Reviewing a minibinder against a Rhabditida phosphatase domain

The target is a serine/threonine-specific protein phosphatase domain-containing protein from Rhabditida, with this sequence: MPLTAIIGQKILCMHGGISPRLNSLEILKGFRRPNYQPSHDQIEIDILWSDPTTSGKGWSPNQRGVSFTFGADVLRKALNAMNIDLVVRAHQVVQDGYEFFAQRRLVTIFSAPFYCGQFDNAAAVLAVSEDLVCSFQILRPKKYFPKRRIQIS

The 70-residue starting binder is: RDYREETRRAFEEVLEIIRGLPPGVYLAAFQLDPDDEDVFILLIHKKRDGQIVVRPLSELSDEEIEALLQ

Predicted structure:
Amino acid sequence: MPLTAIIGQKILCMHGGISPRLNSLEILKGFRRPNYQPSHDQIEIDILWSDPTTSGKGWSPNQRGVSFTFGADVLRKALNAMNIDLVVRAHQVVQDGYEFFAQRRLVTIFSAPFYCGQFDNAAAVLAVSEDLVCSFQILRPKKYFPKRRIQIS
Amino acid sequence: RDYREETRRAFEEVLEIIRGLPPGVYLAAFQLDPDDEDVFILLIHKKRDGQIVVRPLSELSDEEIEALLQ
């Protein structure tokens, strides 16, 4: 079960986010072993469950009840240590289809507009060029509405 | 019931958009299990001949991803 992927040595993809113990790409190579279940490793838990937060610096307990939230300061420190330009992650639905964090050092993406039929959220697809230039394709719910309209039954 | 169809339509819409884009690597994120609200990343590779291959990112090795970038 690979927990992470790296694109061109600069774009680190993960489900949730970083860990206090993740400071080298070498650590991530261990997760490519044959399908082994080291379910108690804190770094693996953090990669799956951690979330960015604008509410504070450093690491804080995650309201999910597992792992941490991380501030922009520790994110930038981790990425600088790993020589990574960008983290791409999912784990959350975001209104605009993408949401940057820490001055574009992390992005959350979601690619289905009209999630659950209750919001008219946009969706985004991230394109990665051969030169590692990233751009977004945005899928907006229906054409331009005069005002945002939610069908309430 | 409508939920699964909405996800399928969204995925098909993403593929249609990619058919009009240059060859390359695209990342998209969807809820893959309708009973699990979590969102997972897919890697979509549009080849130079126009073929599109979709793999969950968690199933690709670093070597496979590097090969797709070449």

The site centers on an exposed target strand edge. The binder's first strand makes backbone hydrogen bonds to target L126, V128 and S111, while its first helix lies over target A112, V125 and L139. Its second strand meets target V88 to A90, and its second helix reaches target I7, G8 and R32.

All structures and outcomes here are model predictions, and none is an experimental measurement. Each design is made from, and compared with, the best so far, called the template. Changes always refer to binder residues.

The first design combines Y3→E in the first helix with F30→Y in the first strand. Y3 grazes target Y115 and C116, and F30 rests on target S111 and A112. The pair is predicted to destabilize the complex. E3 finds no steady partner, and Y30 only brushes target S111. The added hydroxyl may suit this snug spot poorly, though either change could be responsible.

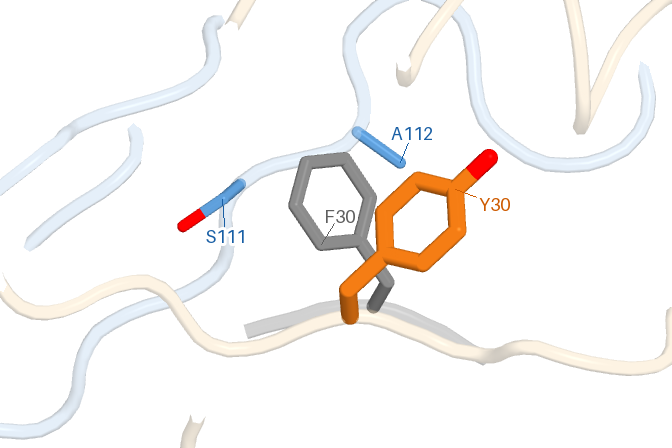
F30→Y beside target S111 and A112, with the old side chain in gray, the new one in orange and target residues in blue. Each close-up shows one of several predicted models, with close polar atoms joined by dashes; the discussion ignores those that don't recur across predictions.

L27→W and A29→N both alter the first strand. L27 packs against target I7 and L126, A29 against target I109, and their backbones bond to target L126 and S111 respectively. The prediction is a severe destabilization, and the binder can no longer be placed with confidence. A bulky ring and a polar amide plausibly crowd a nonpolar surface where the backbones must approach closely.

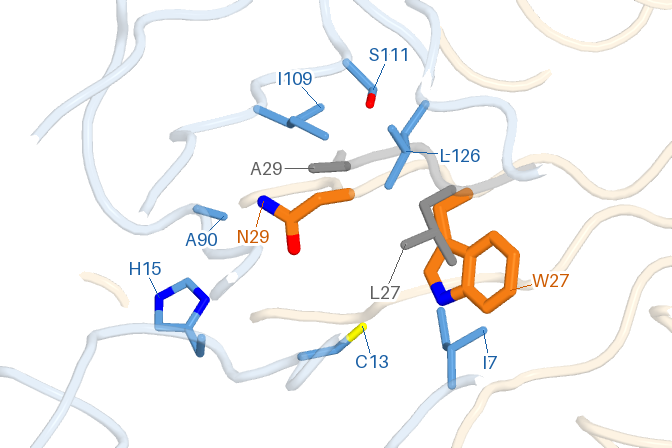
L27→W and A29→N among target I7, I109, S111 and L126.

E13→A shortens a first-helix side chain that lies against target L139. This is predicted to stabilize the complex, and it becomes the template. A13 makes only glancing contact with that leucine, while binder P34 gains packing on target C116. The benefit may come from removing a charge beside a nonpolar residue, or from alanine's preference for helices.

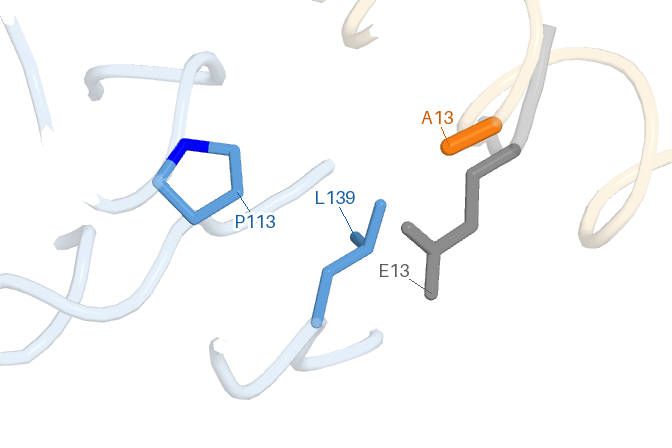
E13→A near target L139 and P113.

Next come A28→I in the first strand and E66→D in the second helix. A28 only skims target I109, S111 and V125, and E66 has no steady contact in this template. Together they are predicted to stabilize the complex, and both are carried forward. I28 packs on target S111 and V125, and D66 hydrogen-bonds to the backbone of target G8. Isoleucine suits strands and probably fills space that alanine leaves empty, but the credit cannot be divided between the changes.

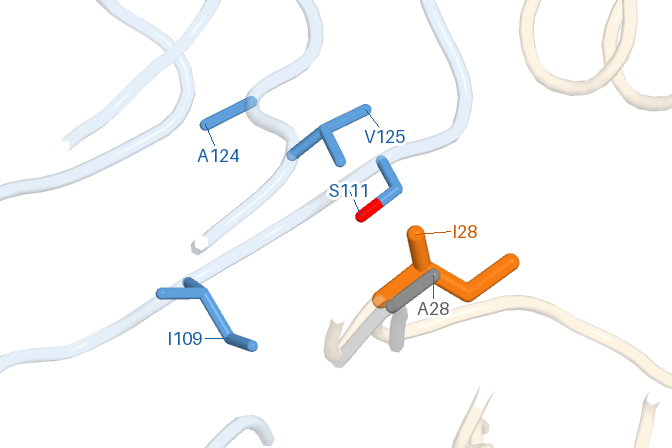
A28→I among target I109, S111, A124 and V125.

L27→I is paired with Q31→L, in the loop after the first strand. L27 now touches target I7, L126 and V128, and Q31 lies on target Y115. A large destabilization is predicted. I27 retains the backbone pairing but loses target V128, while L31 packs on target F110 and Y115. Branching closer to the backbone may leave position 27 a poorer fit, and the added nonpolar contact at 31 evidently does not rescue the design.

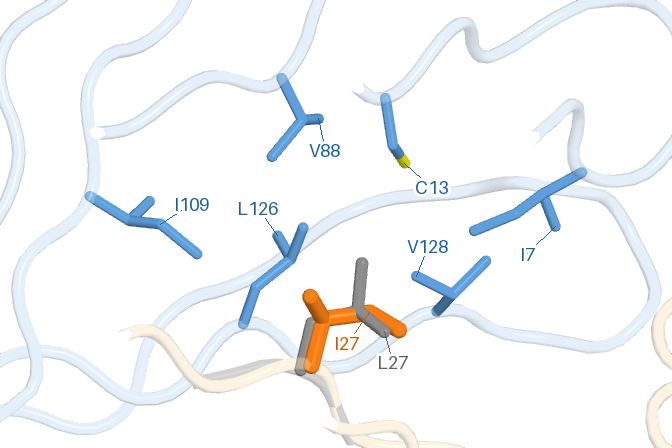
L27→I among target I7, I109, L126 and V128.

I17→L changes a first-helix residue resting on target Q137 and L139. It comes with E37→G, at a loop position whose backbone bonds to target Y115. The model predicts a more stable complex, so both enter the template. L17 keeps the old partners and adds target V125, which binder I18 now touches too, and G37 preserves the backbone bond. Leucine may seat the helix better and glycine may ease the turn, although neither is tested alone.

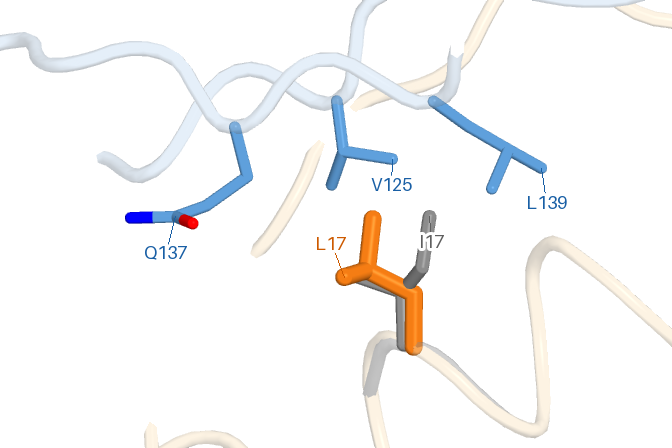
I17→L beside target V125, Q137 and L139.

I41→M replaces a second-strand residue that packs on target V88 and R89. The change is predicted to destabilize the complex. M41 touches the same residues, so the local contacts offer no explanation, though binder I18 loses target V125 elsewhere. A flexible methionine may support the strand less well than a β-branched isoleucine.

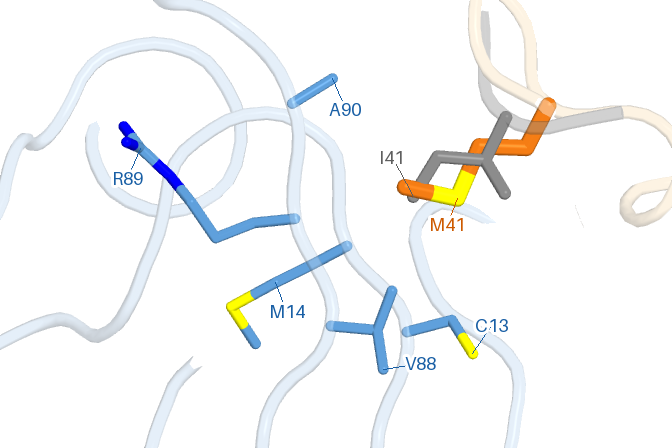
I41→M near target V88, R89 and A90.

D2→N, at the start of the first helix, accompanies Q31→L. D2 has no steady target contact, and Q31 lightly brushes target A112 and Y115. The complex is predicted to be less stable. N2 remains unengaged, while L31 packs on target H91 and F110. Meanwhile binder V39 loses target F110, and binder I41 loses target V88 and R89, suggesting that the leucine gains its contacts by displacing its neighbors.

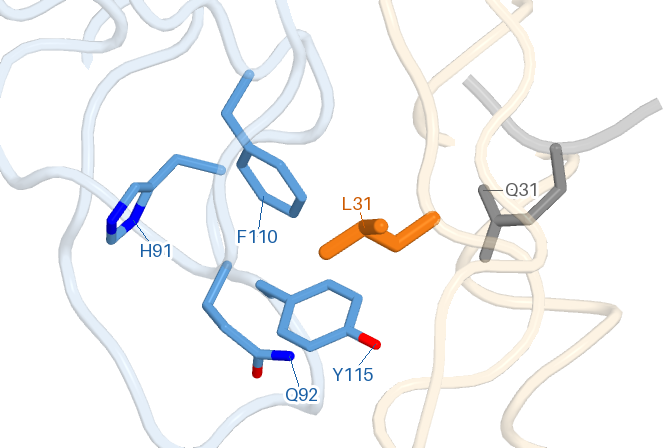
Q31→L near target H91, F110 and Y115, with the old binder laid onto the new pose.

Y3→F removes the hydroxyl from a tyrosine that now packs on target C116 and G117. Alongside it, L21→E charges a loop position lying on target Q137. This combination is predicted to destabilize the complex. F3 has no steady contact, whereas E21 stays on target Q137 and forms a salt bridge with target K147. An exposed salt bridge often gains little over solvation, and may not repay the lost contact at position 3.

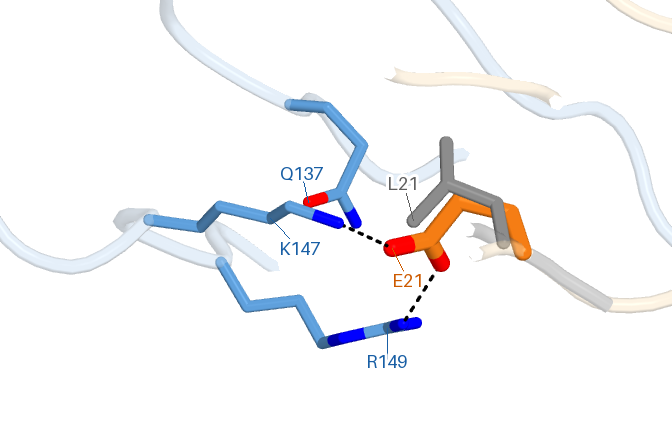
L21→E near target Q137, K147 and R149.

D49→S alters a loop residue with no steady target contact. Destabilization is the predicted result. S49 has no target partner either, yet binder L17 loses target V125 and binder G37 loses its bond to target Y115. Nothing at the changed position explains this, although aspartate may help shape the binder's own turn.

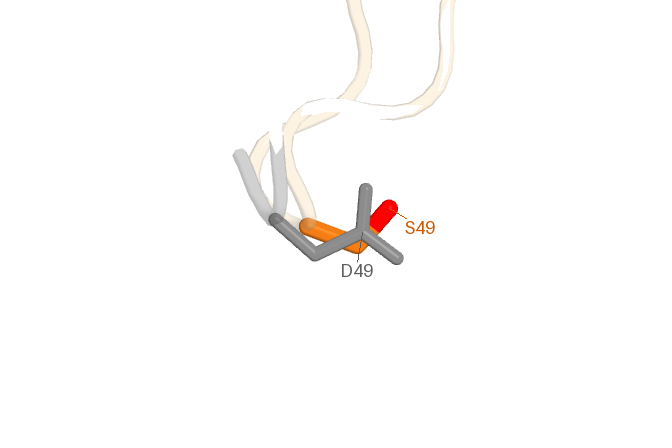
D49→S, with no target residue close enough to be drawn.

L27→I now appears with the loop change D38→E. L27 sits against target I7, L126 and V128, while D38 has no steady partner in this template. The two are predicted to make the complex less stable. I27 again lets go of target V128, and the longer E38 finds nothing to hold. The recurring loss points toward position 27, without clearing the loop change.

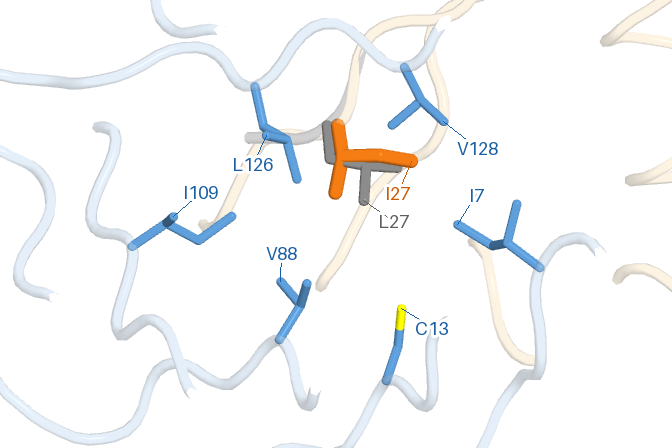
L27→I with target I7, V88, L126 and V128.

A10→E and Q31→K introduce charges into the first helix and the loop after the first strand. A10 packs on target P113, and Q31 just reaches target A112 and Y115. The model predicts that they destabilize the complex. E10 still touches the proline, and K31 both packs on and hydrogen-bonds to target Y115, but binder G37 loses its bond to that tyrosine. Pressing a carboxylate against proline may be costly, and the lysine may simply trade one interaction for another.

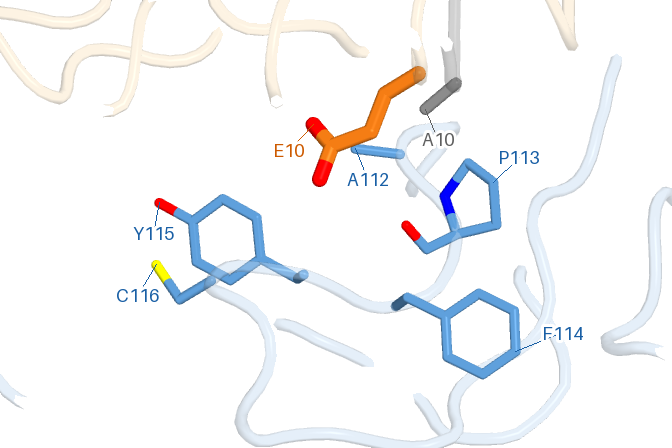
A10→E beside target A112, P113 and Y115.

V39→L and I65→F enlarge nonpolar side chains in the loop before the second strand and in the second helix. V39 packs on target F110 and Y115 and bonds through its backbone to target H15, while I65 rests on target I7. The complex is predicted to be strongly destabilized. L39 packs on target A90, H91 and F110 but loses the hydrogen bond, and F65 has no steady contact. Both positions may have too little room for the larger residues.

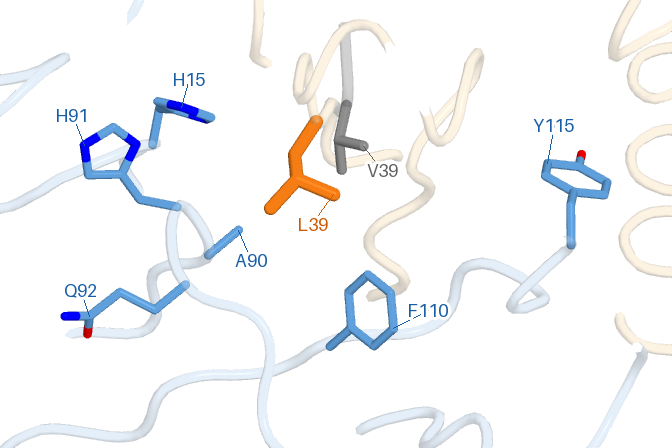
V39→L among target H15, A90, H91, F110 and Y115.

F30→L removes the aromatic ring that rests on target S111 and A112. By itself, this is predicted to destabilize the complex. L30 keeps both partners, although binder I18, G37 and I41 lose contacts elsewhere. Taken with the earlier tyrosine, the result suggests that a flat, wholly nonpolar ring fits here best.

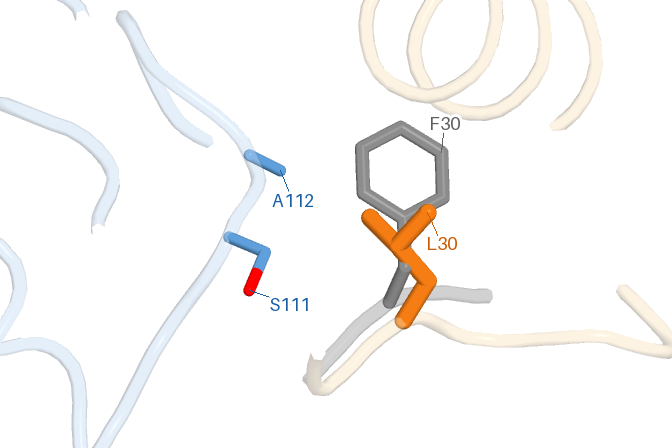
F30→L against target S111 and A112.

A13→K and I28→F revisit positions already changed in the template. A13 grazes target L139, and I28 packs on target S111 and V125. A sharp loss of stability is predicted. The new residues touch the same partners, but binder L17 and I18 both leave target V125. The ring may wedge the helix away from the target, and lysine also returns a long, charged side chain to position 13.

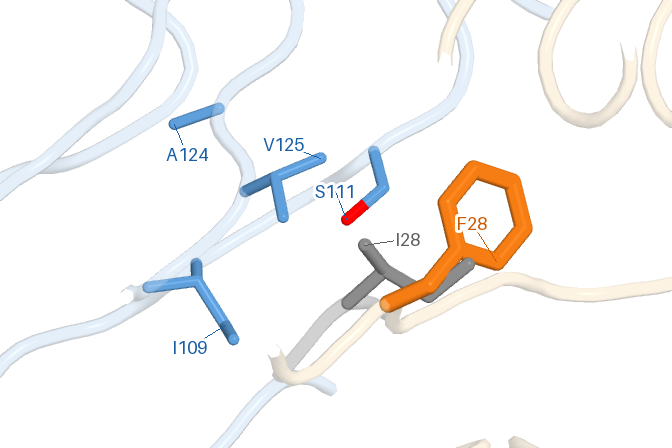
I28→F among target I109, S111, A124 and V125.

L27→F comes with F40→V in the second strand. L27 contacts target I7, L126 and V128, while F40 only skims target M1. These changes are predicted to destabilize the complex. F27 retains the leucine's partners and backbone pairing, and V40 has no steady contact. Binder V39 loses target F110 and binder I41 loses target V88, so either added bulk at 27 or lost bulk at 40 may unsettle that region.

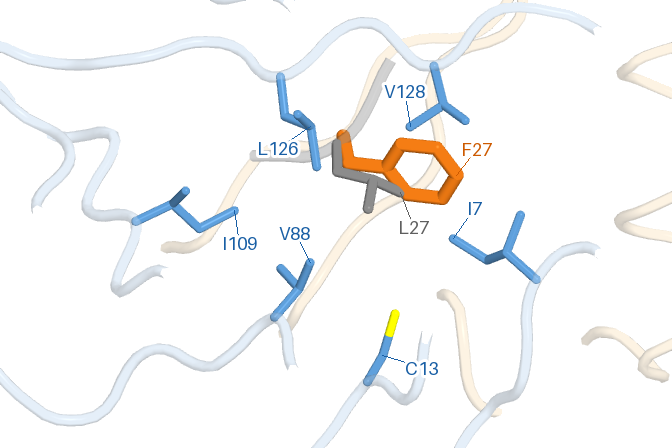
L27→F among target I7, V88, L126 and V128.

L27→I is also made alone, replacing the leucine that packs on target I7, L126 and V128. It too is predicted to destabilize the complex. The backbone pairing survives, but I27 loses target V128, the binder shifts, and its L17 and I18 leave target V125. Since the two isomers are equal in size and similarly nonpolar, shape is the likely cause.

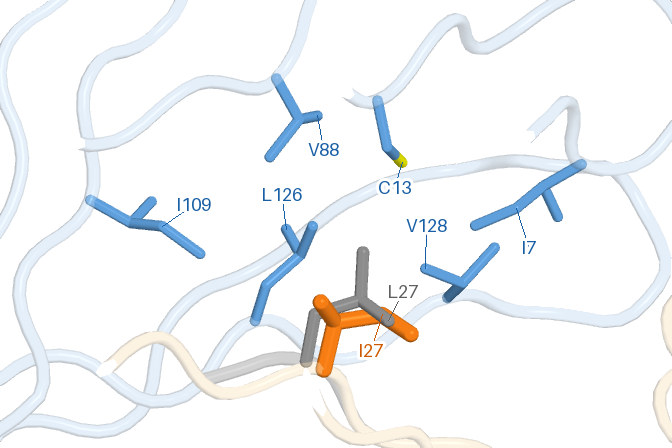
L27→I on its own, among target I7, I109, L126 and V128.

The best design overall carries E13→A, I17→L, A28→I, E37→G and E66→D. It is predicted to form a far more stable complex than the starting binder, with a confidently modelled interface. Its sequence is: RDYREETRRAFEAVLELIRGLPPGVYLIAFQLDPDDGDVFILLIHKKRDGQIVVRPLSELSDEEIDALLQ

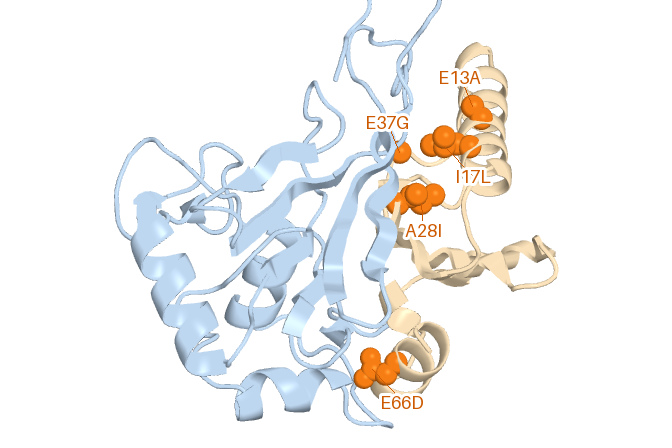
The whole final complex, with the target in pale blue, the binder in pale orange and side chains that differ from the start as orange spheres.

The predictions favor a binder strand whose backbone at positions 25, 27 and 29 bonds to target V128, L126 and S111. Along it they favor leucine at 27, isoleucine at 28, a small alanine at 29 and phenylalanine at 30. In the first helix, the preferred arrangement has Y3 on target C116 and G117, alanines at 10 and 13, and L17 and I18 on target V125. Binder G37 and V39 supply backbone bonds to target Y115 and H15, and binder I41 covers target V88 and R89. At the far end, binder I65 packs on target I7, D66 bonds to target G8, and D62 forms a salt bridge with target R32, an interaction no design probes.

The clearest cautions, from changes made alone, are isoleucine at 27, leucine at 30, methionine at 41 and serine at 49. Paired changes argue less directly against extra bulk at 27 to 29, 39 and 65, new charges at 10, 13 and 21, and replacing Y3 or Q31. Overall, the predictions favor closely fitted nonpolar side chains around intact backbone pairing, and an added contact is no assurance of a more stable complex.